# A nanobody against the mitochondrial 10 kDa heat shock protein

The surface covered by this nanobody lay on the mitochondrial 10 kDa heat shock protein, and took in a basic stretch near the N-terminus, several largely hydrophobic strands and an acidic turn. Every structure and binding outcome here was computed, with no affinity measurement behind it.

Target: MAAVKRFRPLLDRVLVQRLSPETKTKSGLVIPEKAQEKVNEAKVVAVGAGGRNKGGEVVPVSVTIGDTVLVPEYGGTKLKFDDEDYVLLRDGDILGTFNS

Starting nanobody: QVQLQESGGGLVQAGGSLRLSCAASGSKSGFSIMGWYRQAPGKEREFVAGITIVEKTNYADSVKGRFTISRDNAKNTVYLQMNSLKPEDTAVYYCAVSTEFPPDLKALDESDFAYWGQGTQVTVSS

Predicted structure:
């Protein structure tokens, strides 16, 4: 069944996808699922137009589609599209960017 | 505003290869989807290939195995590597981009793409 909905973050919301955790050591040994660290790095996949400041001006979000960002370990709204997990966050909850 | 510039079209013999490029500029937010459509004379424009910012791809059945879509996010550029070209691939090829994230890449249609290039001619001779 094809998905019928399209998603666009509103205001200062940002949709991200967490990067996959490592499943093997550098030596090739498989890391058990219980020992795998949660990845707090994510890729920005969609952005809202921005929030409004006190003067009513639209303030664009601080990140761009394609950025790799550091996100909080918990929080945000979890979403599932096409069997993959995403998180919707506020711009202000994003901790930093890794892009150069 | 957003501008799209295709390049790489031309005349090629059947069995040959071409690589199309489309550089997108003018968006501070970036683009979640980039893709290629084509239109042969007297026919409706048809989907060729699409790629998301997370590099998920979808291809029309008529080009699977022969065409490869890729993107360079730093340059906001999408590419279409076209191998084993056939005369029926002759068309004007358009790049298209969107800032919306698709929950299902196969459910996209032309109305989901906000910005379109002017097209580049690909002619495949026998």
């Amino acid at each position: 069944m094809a998905a019928v909905k399209r998603f666009r973050p509103l205001l200062d919301r940002v949709l991200v996808q967490r990067l996959s955790p490592e499943t093997k050591t550098k030596s090739g040994l498989v890391i058990p699922e219980k020992a795998q660290e949660k990845v707090n790095e994510a890729k920005v996949v969609a952005v809202g137009a921005g929030g409004r400041n006190k003067g009513g001006e639209v303030v664009p979000v601080s990140v761009t589609i394609g950025d790799t960002v550091l996100v909080p370990e918990y929080g945000g709204t979890k979403l599932k599209f096409d069997d993959e997990d995403y998180v919707l966050l506020r711009d202000g909850d994003i901790l930093g960017t890794f892009n150069s | 505003q957003v501008q799209l510039q295709e390049s790489g079209g031309g005349l090629v013999q059947a069995g040959g290869s071409l690589r199309l490029s489309c550089a997108a500029s003018g968006s501070k937010s970036g683009f979640s989807i980039m893709g290629w459509y084509r239109q042969a004379p007297g026919k409706e424009r048809e989907f060729v290939a699409g790629i998301t910012i997370v590099e998920k791809t979808n291809y029309a059945d008529s080009v699977k195995g022969r065409f490869t879509i890729s993107r360079d996010n730093a340059k906001n550029t999408v590419y279409l590597q076209m191998n084993s070209l056939k005369p029926e691939d002759t068309a004007v090829y358009y790049c298209a981009v969107s800032t919306e994230f698709p929950p299902d890449l196969k459910a996209l249609d032309e109305s989901d793409f906000a910005y379109w290039g002017q097209g580049t001619q690909v002619t495949v001779s026998s």

Numbering runs sequentially along each chain, without an antibody scheme. At the start, CDR1 met the target's V45, T64 and I65, and CDR2 reached V45, I65, G66, D82 and E84. CDR3 lay against K5, R6, R8, V45, F81 and Y86. Edits always name binder residues, and each mutant was built on the best design so far, called the current lead.

## The CDR3 loop and the edge around I65

P102L replaced a CDR3 proline that had no steady target contact. The predicted verdict was an improved binder, which became the current lead. L102 packed against the target's V4 and R6, and this added nonpolar contact probably outweighed the losses: the binder's S32, E100 and P103 let go of V45, R8 and K5, respectively.

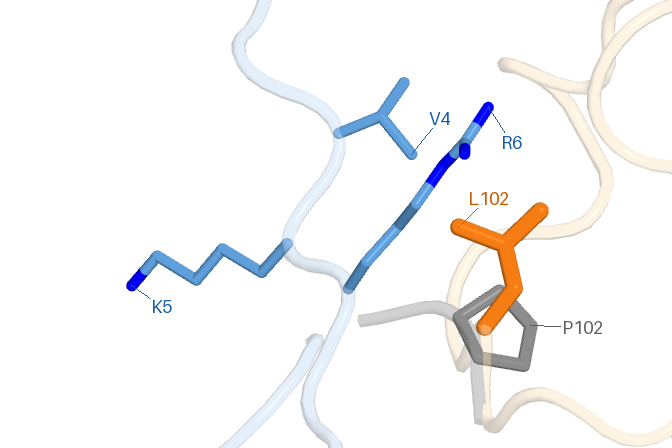
P102L beside the target's V4, K5 and R6, with the old side chain gray, the new one orange and target residues blue. These views use one predicted model apiece and draw its polar contacts as dashes; some don't hold up in repeat predictions, and the text doesn't count them.

G30A changed a CDR1 glycine that only grazed the target's I65. It was predicted to leave the interaction about the same, and was not kept. A30 took over the backbone hydrogen bond to I65 from the binder's S29, while CDR2 gained contacts with Q17, K43 and D82. The rearrangement seems to have been an even trade.

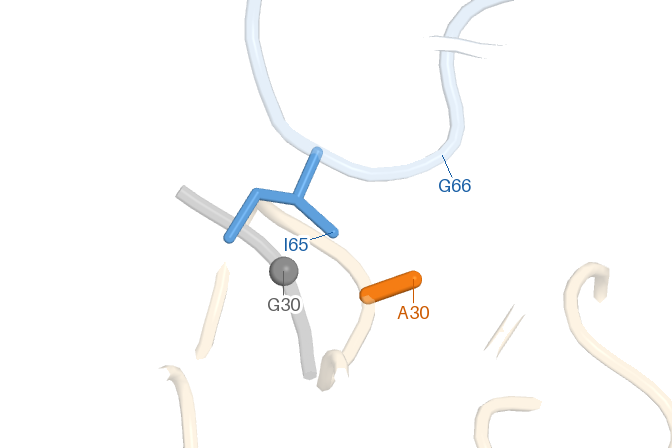
G30A near the target's I65 and G66, with the old binder laid onto the new pose.

In S29Y/S32D/L102V/S111A, the old S29 had bonded to the target's I65 backbone, S32 had brushed V45 and I65, L102 had packed on V4 and R6, and S111 had skimmed R6. The modelled hold was looser, so the lead stayed. Y29 added contact with V47, but the shorter V102 lost V4, A111 made no steady contact, and D32 put a charge beside hydrophobic residues. The blame could not be assigned to one edit.

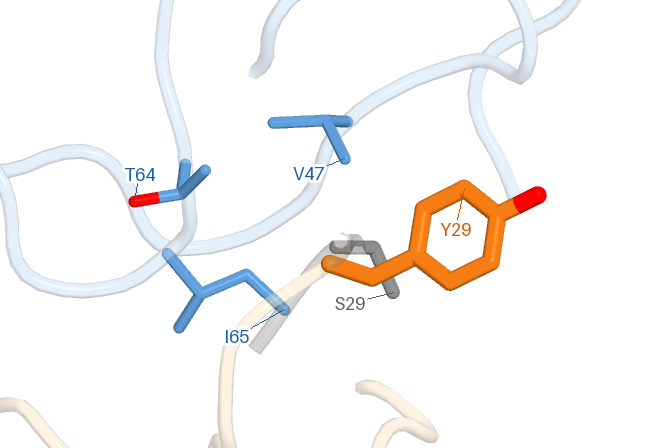
S29Y with the target's V47, T64 and I65.

K28R/S29R/I53V/E100M altered K28, lightly touching the target's T64; S29, bonded to I65; I53, resting on V45, I65 and G66; and E100, paired with R6. Judged against the current lead, it conferred improved predicted binding, and all four edits were carried forward.

R28 made a backbone hydrogen bond to T64. R29 kept the I65 bond, packed on V47 and bonded to its backbone, despite sitting near the like-charged R8. V53 retained V45 and I65, and M100 lay along R6 and R8, whose hydrocarbon stems can suit a flexible nonpolar partner. The binder's S32 and T99 also gained hydrogen bonds to V45 and R8, and N73 touched G66. The gain belonged to the set as a whole.

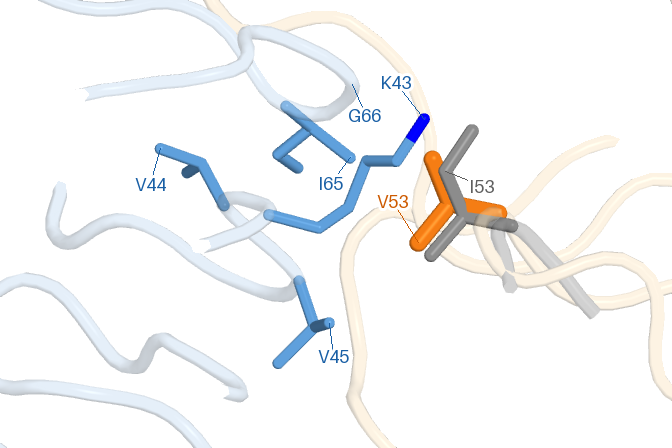
I53V among the target's K43, V44, V45, I65 and G66.

## The target's R6 and R8

D112E lengthened a CDR3 aspartate that packed against the target's R6 and formed a salt bridge with it. This mutant was predicted to underperform the current lead and was dropped. The bridge survived, but the packing went, as did the S32 bond to V45 and the T99 and M100 contacts with R8. The extra methylene may have shifted the loop.

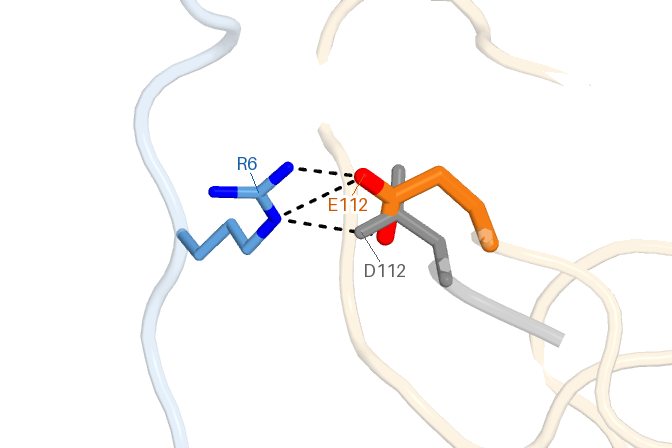
D112E facing the target's R6.

E55G/A114D changed a CDR2 and a CDR3 residue, neither in steady contact with the target. The computed verdict was improved binding, and the pair joined the lead. D114 formed a salt bridge with the target's R8, while G55 made no steady contact. The binder's R29 also reached A49, and N73 left G66. The new charge pair was the likeliest cause, although neither edit was tried alone.

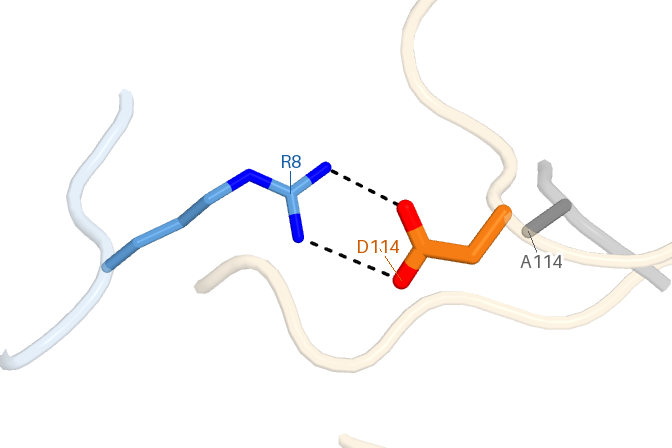
A114D beside the target's R8.

F101Y/L108Y/D109E/D112G included F101, which sat among the target's F7, L15, V45, F81 and Y86 and bonded to the F7 backbone. L108 and D109 had grazed R6, and D112 had bridged to it. The edits greatly weakened the predicted interaction and were discarded. Y101 kept the backbone bond and gained a hydrogen bond to Y86, but stopped packing on F7, L15 and F81. Y108 and E109 made no steady contact, and G112 offered R6 only a backbone bond. A hydroxyl in a greasy pocket and the missing salt bridge were both plausible costs.

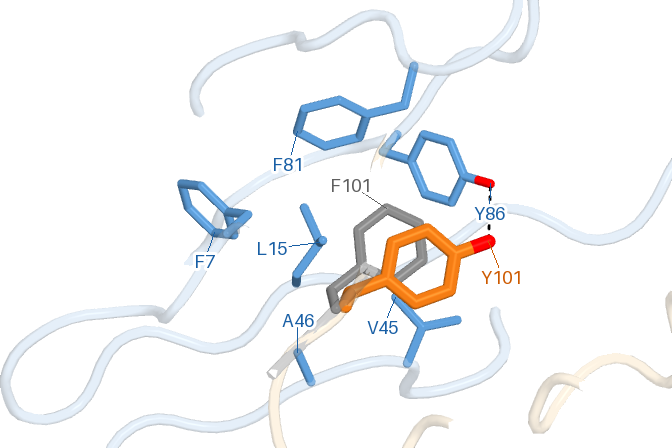
F101Y among the target's F7, L15, V45, A46, F81 and Y86.

A107D/D112E paired the glutamate with an edit at A107, which packed on the target's V4 and made a backbone bond to R6. The predicted grip was looser, and the lead was unchanged. E112 both packed and bridged with R6 this time, but D107 lost the alanine's contacts and merely brushed R6. An extra acid near an arginine evidently did not guarantee a salt bridge.

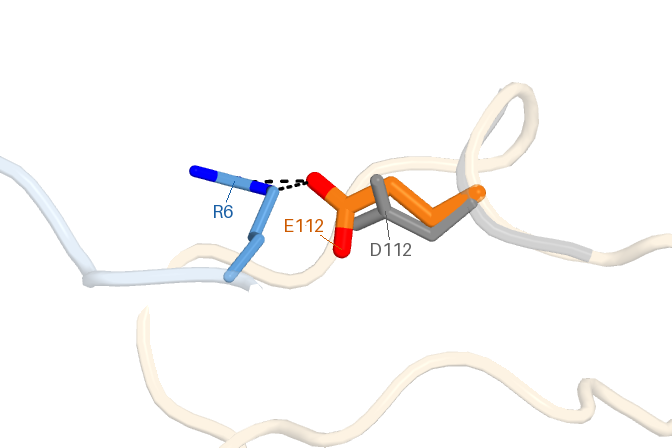
D112E, from the A107D/D112E mutant, with the target's R6.

## The hydrophobic patch and its rim

M100Y/F101R/P103Y/D112Q replaced M100 on the target's R6 and R8, F101 in the pocket, P103 on F81 and D82, and D112 at R6. It conferred sharply diminished predicted binding and was set aside. No reliable pose emerged, so new contacts could not be read. Putting a charge in the hydrophobic pocket while neutralizing the partner of R6 may have been too disruptive.

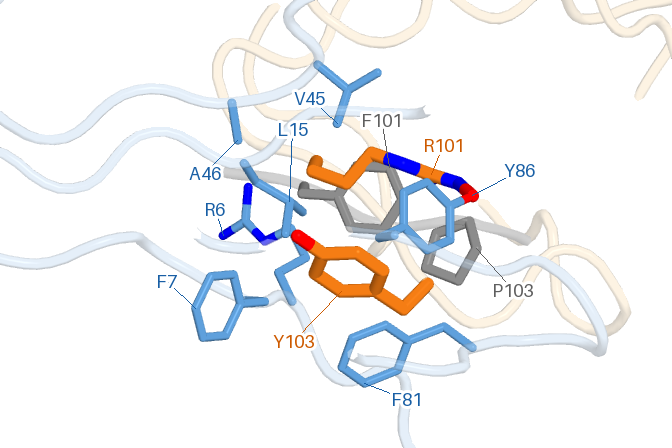
F101R and P103Y with the target's R6, F7, L15, V45, A46, F81 and Y86.

V54Y enlarged a CDR2 valine that lightly touched the target's Q17, K43 and V45. The mutant fell behind the current lead in predicted binding and was not kept. Y54 packed on V45, and the binder's R29 gained G48, so the contacts did not explain the decline.

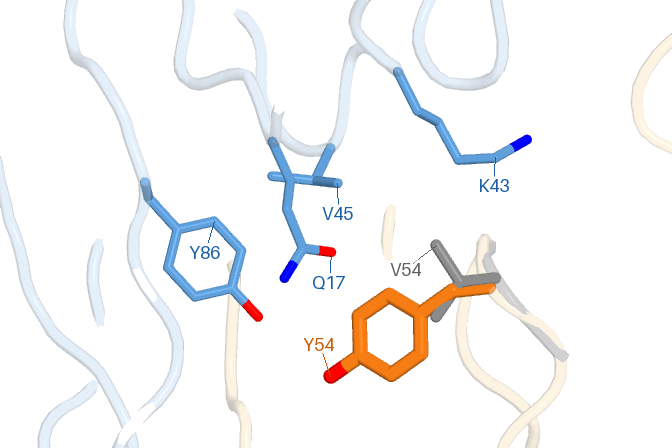
V54Y near the target's Q17, K43, V45 and Y86.

## Polar contacts of CDR3 and CDR1

D114N swapped the acid paired with the target's R8 for its neutral amide. The prediction was an impaired binder, and D114 stayed. N114 made no steady contact. Since the two side chains are nearly the same size, this pointed to charge as what mattered here.

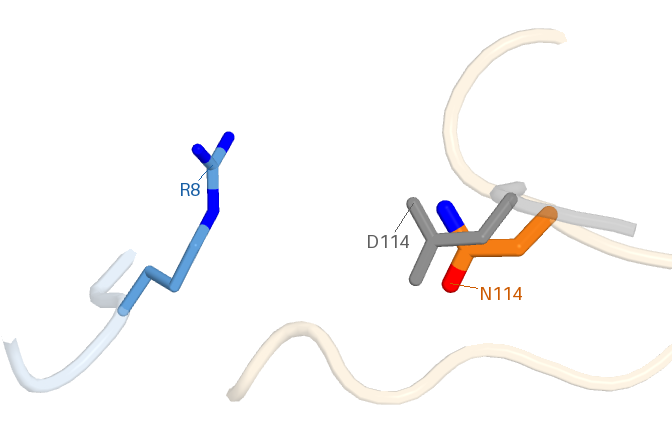
D114N beside the target's R8.

S32A/D112E removed the serine hydroxyl that bonded to the target's V45 backbone and again lengthened the partner of R6. It greatly weakened the modelled interaction and was rejected. E112 kept its contacts, while A32 only grazed V45 and I65. Losing the hydrogen bond probably added to the cost of D112E, though S32A was never tested alone.

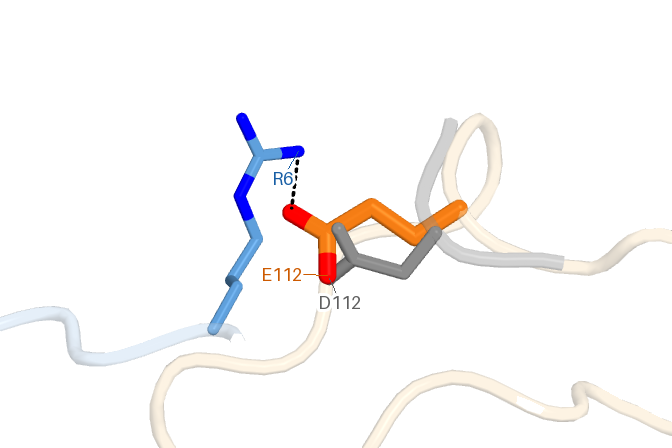
D112E, from the S32A/D112E mutant, facing the target's R6.

R29V shortened an arginine that packed on the target's V47 and A49 and bonded to the backbones of V47 and I65. It left the computed hold looser, so R29 stayed. V29 kept the V47 packing and the I65 bond but lost A49 and the V47 bond. Arginine's reach and hydrogen-bond donors seemed to suit this edge.

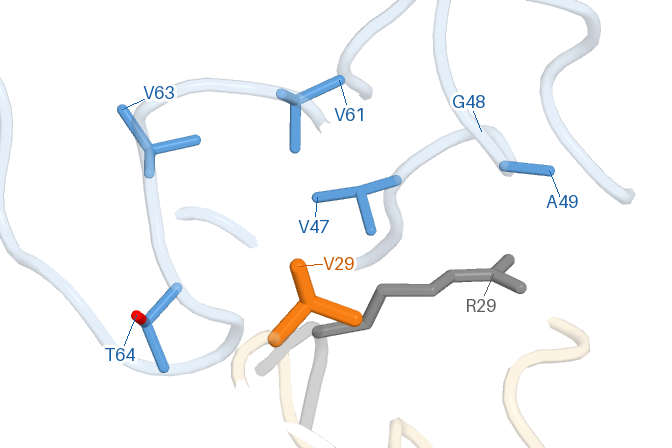
R29V with the target's V47, G48, A49, V61, V63 and T64.

R29S/M100T/L102V/D114Q altered that same arginine, along with M100 on the target's R6 and R8, L102 on R6, and D114 at R8. Predicted binding diminished, and none of the edits was kept. S29 retained only the I65 bond, T100 only R6, and V102 a faint touch of R6. Q114 made no steady contact, and the binder's T99 also released R8. These losses probably acted together.

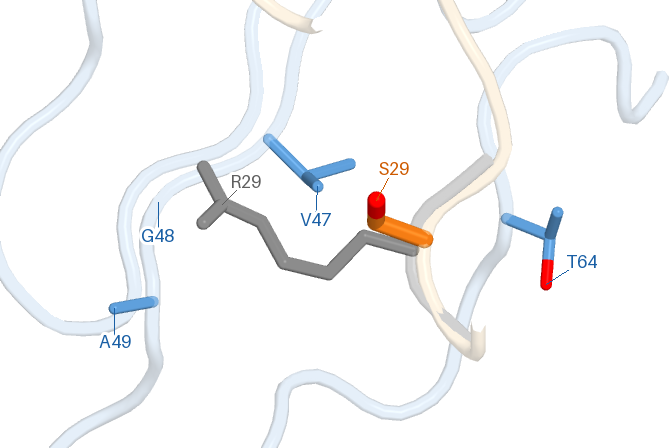
R29S near the target's V47, G48, A49 and T64.

## Side chains facing V45, I65 and the arginines

S32I/V54F put larger hydrophobic groups in place of S32, bonded to the target's V45 backbone, and V54, brushing Q17, K43 and V45. It was predicted to underperform the current lead badly and was dropped. The complex could not be modelled with confidence; crowding around V45 and loss of the serine's bond were possible reasons.

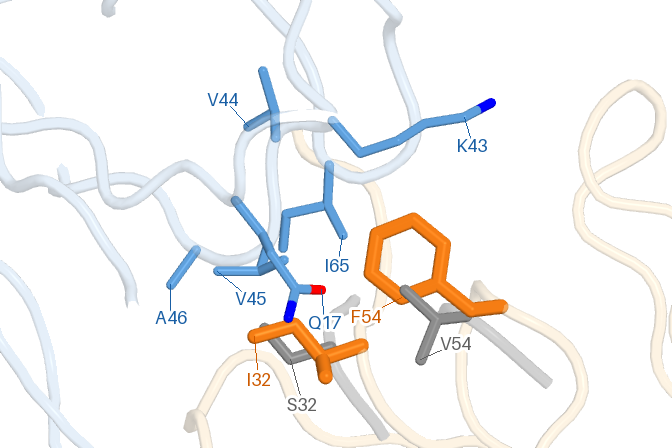
S32I and V54F with the target's Q17, K43, V44, V45, A46 and I65.

D112L exchanged the acid bridging to the target's R6 for a nonpolar residue of similar shape. The computed verdict was a severely impaired binder, and D112 stayed. L112 still packed on R6, but the salt bridge vanished, along with the bond from the binder's A107 to R6. Taken with D112E, this suggested that both charge and short length counted.

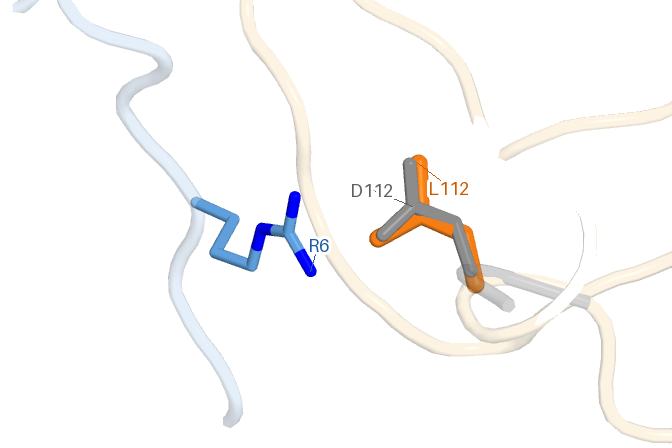
D112L against the target's R6.

G30K gave a long, charged side chain to the glycine skimming the target's T64 and I65. It weakened the predicted interaction greatly and was discarded. K30 packed on both residues, but the binder's R28 lost its T64 bond and R29 lost V47. Alanine had been tolerated in an earlier lead, so lysine's bulk or charge probably displaced its neighbors.

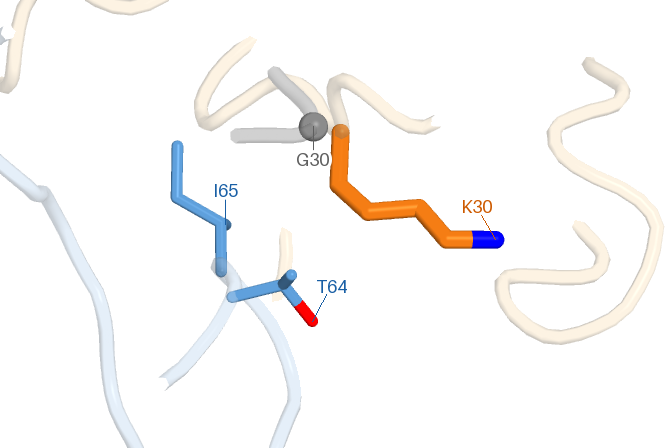
G30K beside the target's T64 and I65.

D114F placed an aromatic ring where aspartate had paired with the target's R8. The expected hold became far looser, and the lead stood. F114 hardly reached R8, and the binder's T99 lost its bond to that arginine, although N73 regained G66. The ring apparently could not substitute for the charge.

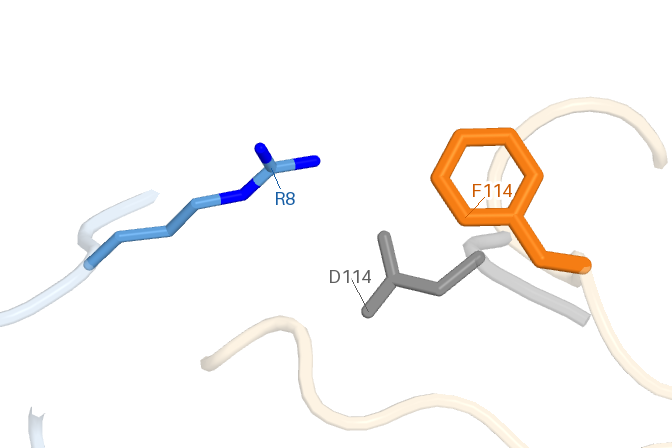
D114F near the target's R8.

M100F replaced the methionine lying across the target's R6 and R8. Against the current lead, it conferred much poorer predicted binding and was not kept. F100 packed on R8 alone, perhaps because a rigid ring could not follow both arginines as the flexible chain had.

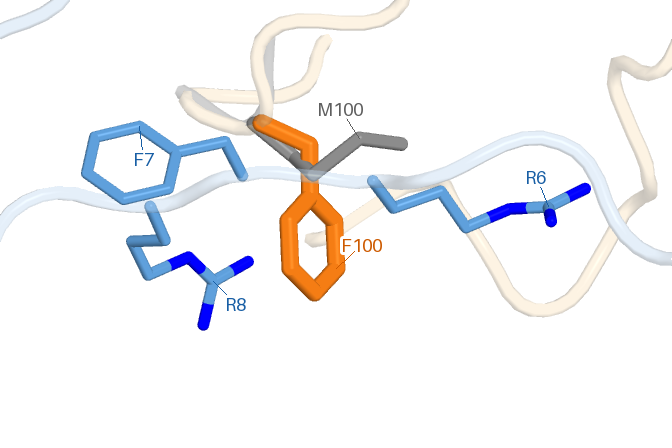
M100F with the target's R6, F7 and R8.

## The assembled interface

The best design overall was K28R/S29R/I53V/E55G/E100M/P102L/A114D. It was predicted to bind far better than the starting nanobody, with a confidently modelled interface.

Final nanobody: QVQLQESGGGLVQAGGSLRLSCAASGSRRGFSIMGWYRQAPGKEREFVAGITVVGKTNYADSVKGRFTISRDNAKNTVYLQMNSLKPEDTAVYYCAVSTMFLPDLKALDESDFDYWGQGTQVTVSS

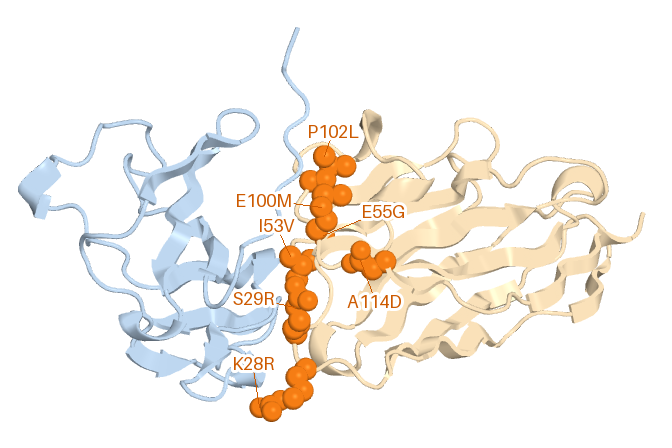
The whole final complex, with the target pale blue, the binder pale orange and the side chains that differ from the start as orange spheres.

At the target's R6 and R8, the predictions favor aspartates at binder positions 112 and 114, with a flexible methionine at 100 spanning both arginines. Leucine at 102 and alanine at 107 complete the cover of R6 and V4. The pocket of F7, L15, V45, F81 and Y86 appears to want phenylalanine at 101, although that residue was only ever changed alongside others.

Along the target's V45, V47 and I65, the predictions favor side chains that can bond to exposed backbone, namely arginine at binder position 29 and probably serine at 32, with a small residue at 30 and valine at 54. They argue against neutralizing either aspartate, lengthening D112, placing lysine at 30, or putting aromatic rings at 54, 100 or 114.